# Reading a nanobody interface, mutant by mutant

A tryptophan, flanked by tyrosines and arginines on the same helix, marked the site addressed on the target, a polymerase beta nucleotidyltransferase domain-containing protein from Thermococcus. The binder was a nanobody (VHH). Every structure described here, and every gain, loss or tie, was a computational estimate rather than a measurement.

Target sequence: MESREVVRRIKNVIMKEFSKREVNVEEVLLFGSRARGDFREGSDWDVLVVISEDIDRKKYRELWYSVYRHVDVPLDLMIVSKEAFEKYVSSPGFIYYYAAREGVKI

Starting nanobody sequence: EVQLVESGGGLVQPGGSLTLSCAASGFTFSDYDMAWYRQAPGKKRELVAGIFDEGRTYYMDSVKGRFTISRDNAKNSVYLQMNSLRAEDTAVYYCATMVFEDTYGLFRETVLWGQGTLVTVSS

Computed backbone of the complex, before any changes:
């Protein structure tokens, strides 16, 4: 199925590029309309990557560019440390709250 | 106020070349990452190339080897040299400033764009 192939490609790119840069991935969550199944043609792929340890802004932008140059769908990539995810996941108004509740582990 | 003004678009034959320019104002240009995006008819806006504040560059696979992004901090300008143009490169091209944010441990990008310049590749 096309959606499953897109998800597999997104995950594979993330795992490869993060591993190359020694960033350990805990989880990759698909959320938003693509996870709920109420997406429209051209909807973003909302993806949250939970990483083991914090990174700085420079490392983040390197990861962002490295993933985006290999992905041909509209990807909204977000990255959070496990510590921050766990700290804020129960707080309504943070994206972590919604990602945890509607997200699909991929 | 932040302004990004693109120029240099036009009609070009397949295999031809164009140079796009973007004049920036309203912010400390040398502190910001810059990028070019494009939007083809009926498609979403997509990243084409990016350049960090310190000069490192990144390209979409589809344009790598054909396009070159550069910046001139003295002129507050960013450029896109486009070579070996193809029909599929036809799009409105947008200059953008890229801000990589950290909010409560969440990393996300914010993009501010200009009005765009049309590039048409047609025989």
């Amino acid at each position: 199925m096309e959606s499953r192939e897109v998800v597999r490609r997104i995950k594979n790119v993330i795992m490869k590029e993060f591993s190359k840069r020694e960033v350990n991935v805990e989880e990759v969550l698909l959320f938003g309309s693509r996870a709920r199944g109420d997406f429209r043609e051209g909807s973003d792929w909302d993806v949250l990557v939970v990483i083991s340890e914090d990174i700085d802004r420079k490392k983040y932008r390197e990861l962002w560019y490295s993933v985006y140059r290999h992905v041909d769908v509209p990807l909204d990539l977000m990255i959070v440390s496990k510590e921050a995810f766990e700290k804020y996941v129960s707080s309504p108004g943070f994206i972590y709250y919604y990602a945890a509740r509607e997200g699909v582990k991929i | 106020e932040v302004q990004l003004v693109e120029s240099g678009g036009g009609l070009v034959q397949p295999g031809g070349s164009l140079t796009l320019s973007c004049a920036a104002s309203g912010f400390t240009f040398s502190d910001y990452d810059m990028a070019w995006y494009r939007q083809a008819p009926g498609k979403k806006r997509e990243l084409v190339a990016g350049i960090f504040d310190e000069g490192r560059t990144y390209y979409m696979d589809s344009v790598k080897g054909r396009f070159t992004i550069s910046r001139d901090n003295a002129k507050n300008s960013v450029y896109l040299q486009m070579n070996s143009l193809r029909a599929e490169d036809t799009a409105v091209y947008y200059c953008a400033t890229m801000v990589f944010e950290d909010t409560y441990g969440l990393f996300r990008e914010t993009v501010l764009w200009g009005q765009g310049t049309l590039v048409t590749v047609s025989s």

Residues are numbered sequentially along each chain, not by an antibody scheme. In the starting model, the nanobody's CDR1, CDR2 and nearby framework lay along the target helix bearing R61, W64 and Y65, while CDR3 reached from that helix to the strand around target M78. Each mutant was built on the incumbent, the best design so far, and compared with it.

## CDR3 at the helix and the aromatic rim

The first mutant carried F100L. Binder F100 had nestled among target R57, Y60, R61, W64 and Y65, with a hydrogen bond from its backbone to R57. By the prediction, F100L probably left the binder holding the target less tightly. No reliable pose emerged, but leucine plausibly covered less of this broad aromatic patch than a flat ring did.

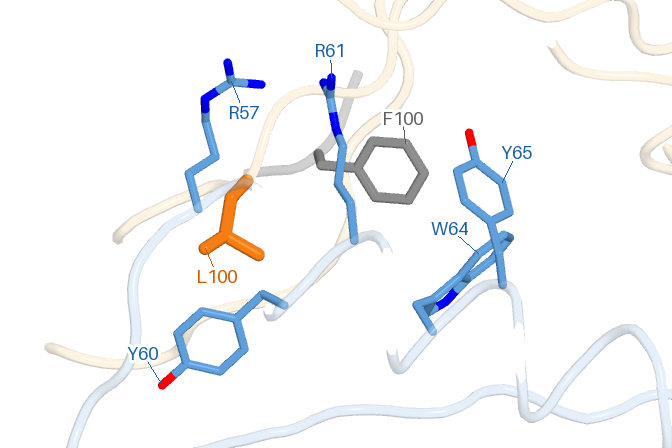
F100L beside target R57, Y60, R61, W64 and Y65, with the old side chain gray, the new one orange and the target's residues blue. Each close-up shows one of several predicted models, with close polar atoms joined by dashes; the discussion ignores those that don't recur across predictions.

Y104M replaced a binder ring that rested against target Y88 and F94, at a position whose backbone hydrogen-bonded to target Y96. Once Y104M was in the sequence, predicted affinity was about unchanged, and the incumbent stayed. The methionine could not be placed with confidence, though the tie suggested that a long, flexible hydrophobic chain could stand in for the ring.

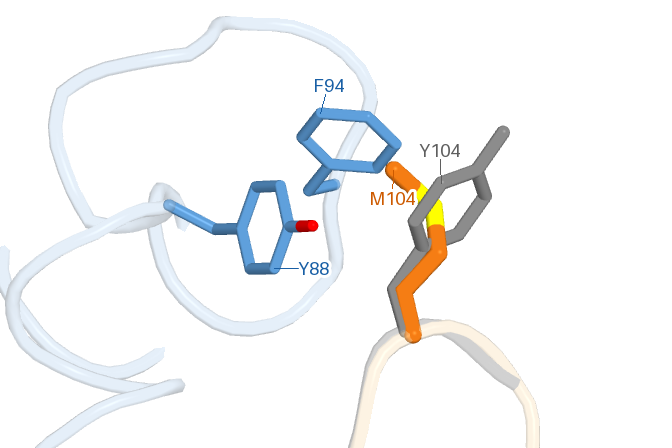
Y104M with target Y88 and F94.

Y104V put valine in place of the same tyrosine, beside target Y88 and F94. With Y104V introduced, computed affinity fell. The pose was again uncertain. Since methionine had been tolerated, the likely problem was valine's short reach, or its branching close to a backbone that had bonded to target Y96.

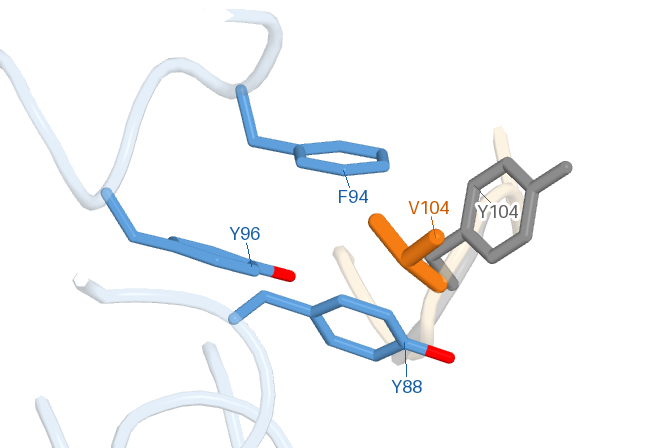
Y104V with target Y88, F94 and Y96.

## Around target R61

D53Y exchanged a CDR2 aspartate that formed a salt bridge with target R61. The predicted result was a step back from the incumbent. There was no dependable model of the new contacts, but tyrosine carries no negative charge, so loss of the ion pair was a reasonable explanation.

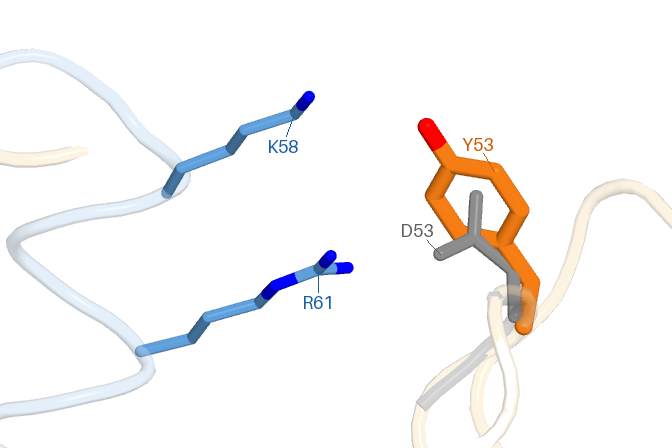
D53Y, laid onto the earlier design's pose, with target K58 and R61.

Next came E54Q+F100Y+L106M. Binder E54 had only grazed target R61, F100 had covered the helix, and L106 had lain against target M78, I95 and Y96, its backbone bonded to Y96. Together the mutations were predicted to loosen binding. Without a trustworthy pose, the cost could not be assigned among a lost charge, an added hydroxyl and a more flexible hydrophobic chain.

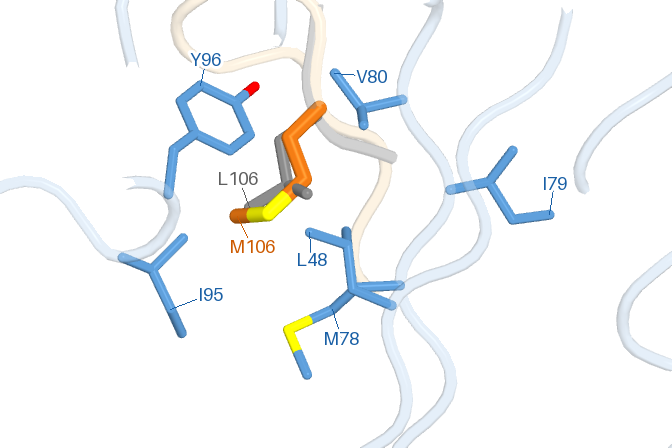
L106M with target L48, M78, I79, V80, I95 and Y96.

## Between the helix and the strand

F107W enlarged a CDR3 ring that touched target I55, D56, R57 and Y60, where the binder's backbone paired with that of target I79. Once F107W was in place, predicted affinity was higher, and this mutant became the incumbent.

The tryptophan kept those contacts, added packing against I79, and hydrogen-bonded to target D54 and the backbone of I55. An indole offers more surface than a phenyl ring, plus an NH donor, which probably suited this partly polar niche. That apparently outweighed the side effects: binder F100 lost its backbone bond to target R57, and binder D102 now sat near the similarly charged target D54.

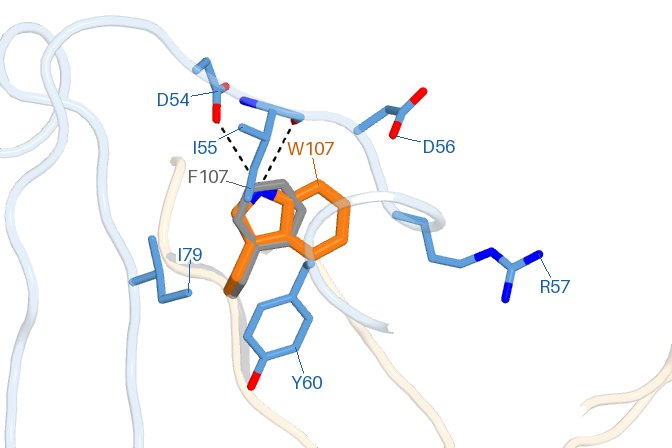
F107W with target D54, I55, D56, R57, Y60 and I79.

F100E+W107M+E109W altered the new tryptophan along with binder F100, which lay on target Y60, R61, W64 and Y65. Binder E109 had leaned on W64 and hydrogen-bonded to it, with its backbone bonded to Y60. With these mutations introduced, computed affinity fell sharply, and no credible pose was found. Putting a charge into the aromatic patch, removing the indole at 107 and adding bulk at 109 could each have contributed.

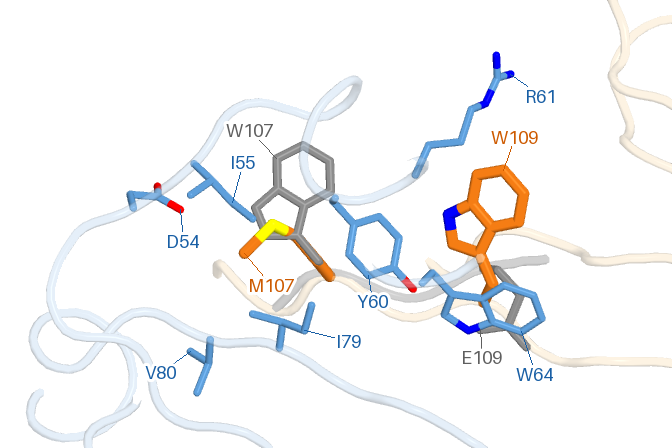
W107M and E109W with target D54, I55, Y60, R61, W64 and I79.

M34I+A35N+W107Y changed two CDR1 residues that merely brushed target Y65, together with the tryptophan lodged by target I55, Y60 and I79. The prediction was a large regression from the incumbent, with the geometry unresolved. Tyrosine may have failed to reproduce the indole's fit, but positions 34 and 35 typically help pack the nanobody itself, so a disturbed scaffold was also possible.

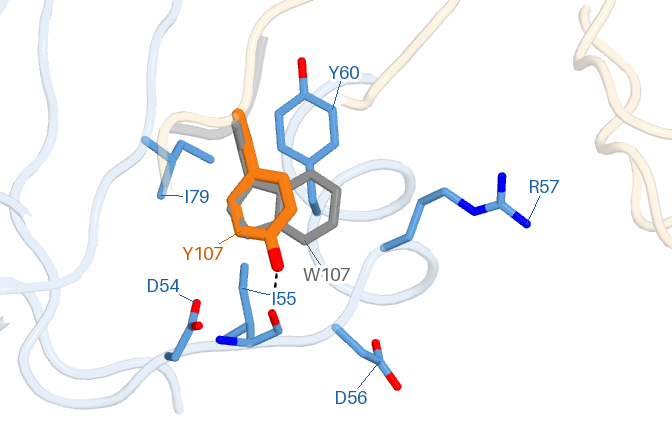
W107Y with target D54, I55, D56, R57, Y60 and I79.

## Facing target W64

M98L swapped a CDR3 methionine that lay against target W64. In the calculation, it left the binder holding on about as tightly, and it was not carried forward. Leucine touched target Y65 as well as W64, but one medium-sized hydrophobic residue apparently served as well as the other.

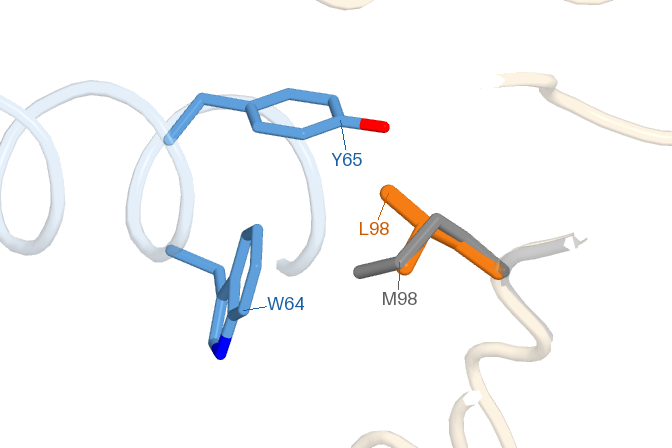
M98L with target W64 and Y65.

M98W placed an indole at the same contact with target W64. Once M98W was in the sequence, expected affinity was lower. Tryptophan also reached both W64 and Y65, but binder L47 lost its contact with Y65. The large ring probably nudged its neighbors aside, a cost not repaid by the easing of like-charge encounters elsewhere.

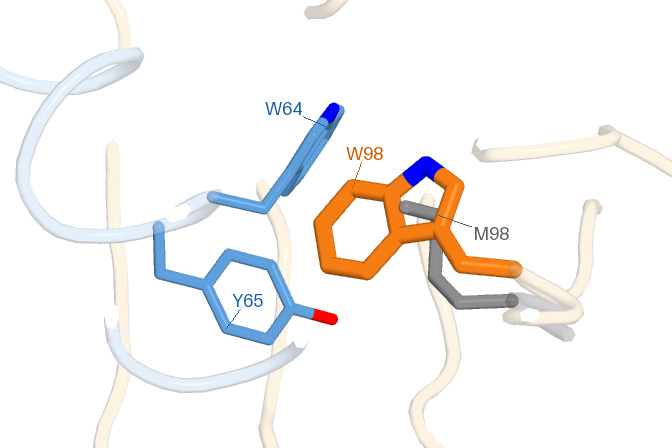
M98W with target W64 and Y65.

## The charged edges

D102R reversed the charge of the binder aspartate that sat close to target D54. With D102R introduced, predicted affinity rose, and the mutant, which retained F107W, became the incumbent. Arginine lay against D54 and formed a salt bridge with it. The likely benefit was twofold, since a single mutation both removed a repulsion and supplied an attraction.

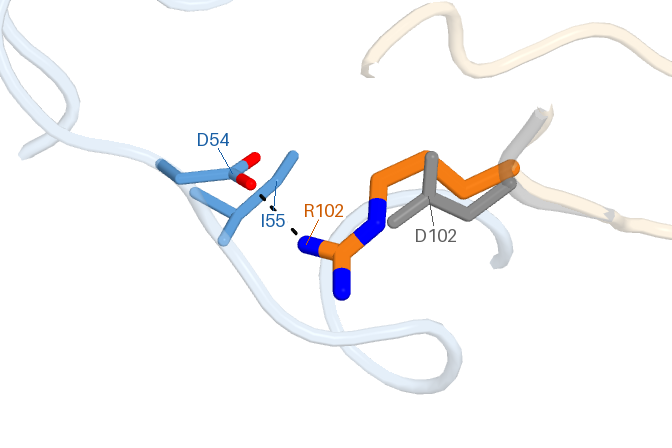
D102R with target D54 and I55.

D53E lengthened the binder acid paired with target R61. The computed verdict was no real change, so the incumbent stood. Glutamate kept the salt bridge. Read alongside D53Y, this suggested that charge mattered more here than exact length, perhaps because a flexible arginine can meet either acid.

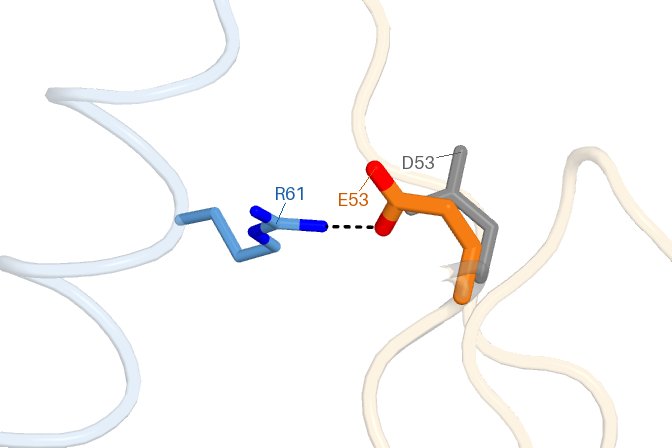
D53E with target R61.

Y58R+R102K+G105A spanned the interface. Binder Y58 had rested on target Y65, R102 had paired with target D54, and G105 had skimmed target I79, V80, S81, A84 and Y96. The combination was predicted to leave the binder gripping far more tightly, and all three mutations entered the incumbent.

Binder R58 kept the Y65 contact and added a salt bridge to target E62, against which binder F52 also settled. K102 preserved the bridge to D54 with less packing, while A105 still made only glancing contacts, now including target Y88. Binder W107 lost its hydrogen bond to the target's I55 backbone. The new ion pair was one plausible cause, and alanine may have stiffened the loop, but no mutant separated these effects.

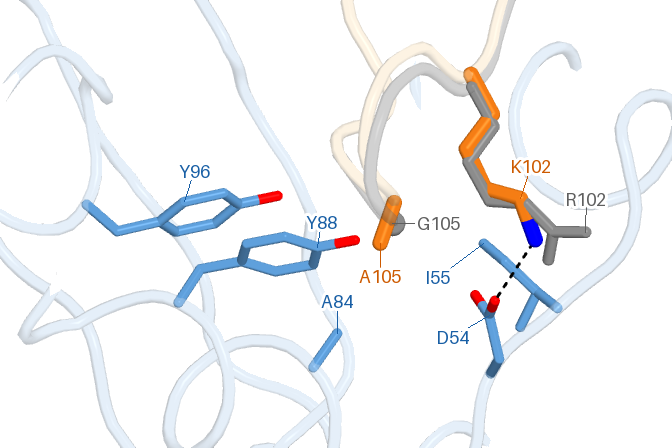
G105A and R102K with target D54, I55, A84, Y88 and Y96.

## Across the helix face and its borders

In F52M+M98I+R108K, the outgoing F52 had covered target R61, E62 and Y65, and M98 had touched target W64. Binder R108 had bridged to target D76, lain along M78 and bonded through its backbone to Y60. Once these mutations were in, modelled affinity was lower.

K108 kept only the M78 contact, M52 no longer reached E62, and I98 touched both W64 and Y65. Elsewhere, binder D33 and R58 lost their salt bridges to target R57 and E62, respectively. The thinner charge network probably outweighed hydrogen bonds gained by binder D33 and W107, although no single mutation could be blamed.

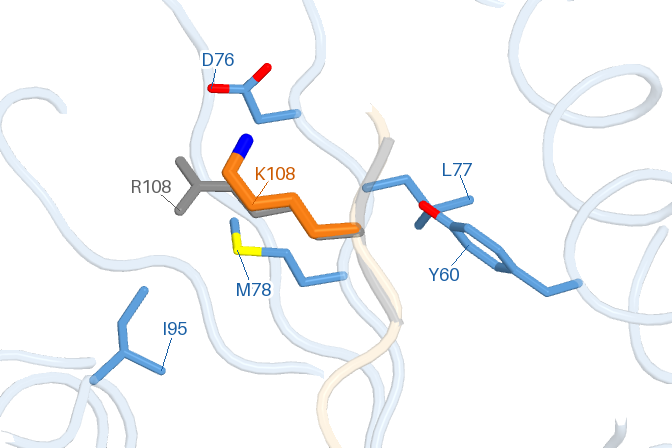
R108K with target Y60, D76, L77, M78 and I95.

D33S replaced a CDR1 aspartate that, in the incumbent, formed salt bridges with target R57 and R61. With D33S introduced, predicted affinity dropped steeply. Serine instead touched target Y65 and bonded to it through the backbone. Binder D31 and Y32 picked up R61, but F52 lost it, and binder L47 came away from target W64 and Y65. The aspartate therefore seemed to hold the binder in register on the helix, a job its neighbors could not take over.

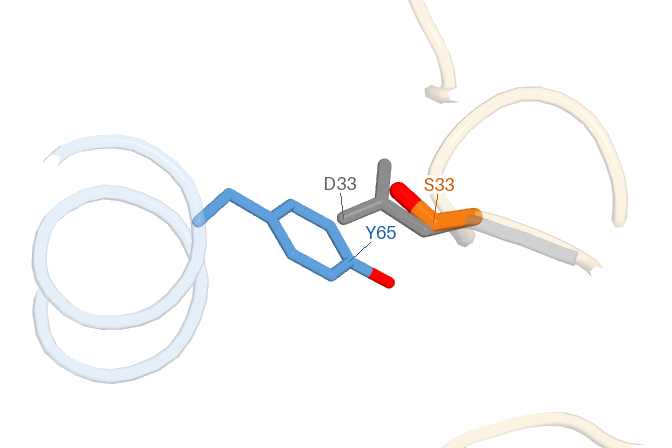
D33S with target Y65, the old binder laid onto the new pose.

K102Y+W107H+E109Q changed the binder lysine paired with target D54, the tryptophan between target Y60 and I79, and the glutamate bonded to target W64. In the prediction, this mutant finished far behind the incumbent. Its pose was too uncertain to interpret, though losing an ion pair while shrinking the ring at 107 offered a plausible account.

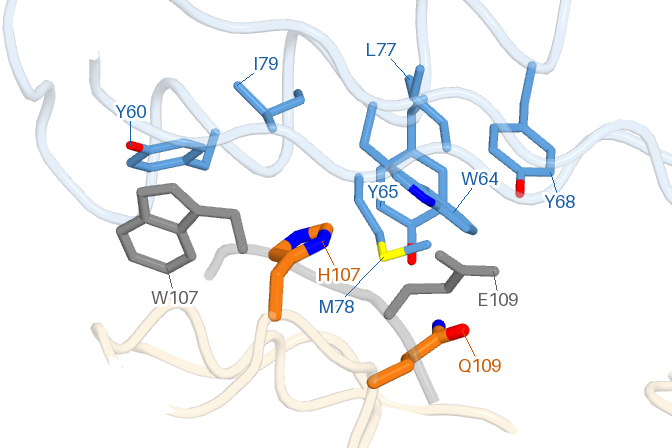
W107H and E109Q with target Y60, W64, Y65, Y68, L77, M78 and I79.

F52D+K102Y+E109R replaced the binder ring over target R61, E62 and Y65, the lysine facing target D54, and the glutamate that bonded to target W64 near the like-charged D76. The set was computed to leave binding much weaker.

Binder D52 gained a salt bridge to R61 but gave up E62 and Y65. Y102 touched and hydrogen-bonded to D54 without an ion pair, and R109 lay on W64 without bonding to it. Binder E54 and R56 also lost their bridges to target R61 and E62, respectively. The new contacts were probably poor compensation, though each mutation's share remained unknown.

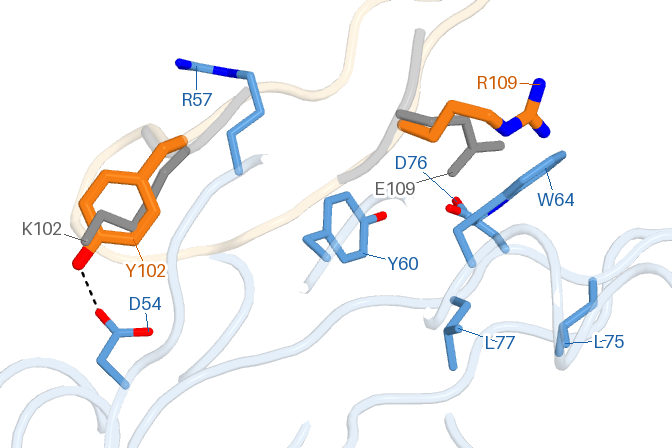
E109R and K102Y with target D54, R57, Y60, W64 and D76.

## The interface as a whole

The best design carried Y58R+D102K+G105A+F107W relative to the start, and was predicted to bind far better.

Final nanobody sequence: EVQLVESGGGLVQPGGSLTLSCAASGFTFSDYDMAWYRQAPGKKRELVAGIFDEGRTRYMDSVKGRFTISRDNAKNSVYLQMNSLRAEDTAVYYCATMVFEKTYALWRETVLWGQGTLVTVSS

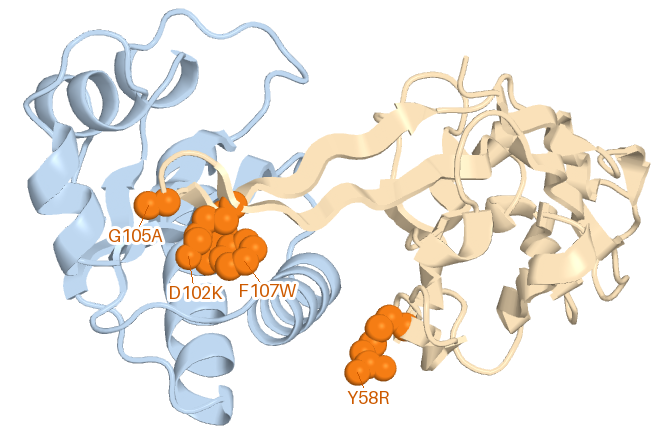
The whole final complex, with the target pale blue, the binder pale orange and the side chains that differ from the start as orange spheres.

The predictions favored an aromatic center ringed by complementary charges. At the center, binder F100 covered target Y60, R61, W64 and Y65, while W107 filled the niche by I79 and bonded to target D54. Around them, the preferred pattern was aspartate at 33 for target R57 and R61, either acid at 53 for R61, and a positive residue at 102 for target D54. The best model also had R58 facing target E62, R108 facing D76, E109 bonded to W64, and F52, A105 and L106, although these positions were varied only in combinations.

Position 98 suited a medium hydrophobic side chain, and 104 accepted tyrosine or methionine. The predictions argued against tryptophan at 98, valine at 104, leucine at 100 and removal of the acid at 33 or 53, and every combination that replaced W107 fared far worse. Extra contacts alone were not enough: the favored designs matched the target's charges while keeping the aromatic center intact.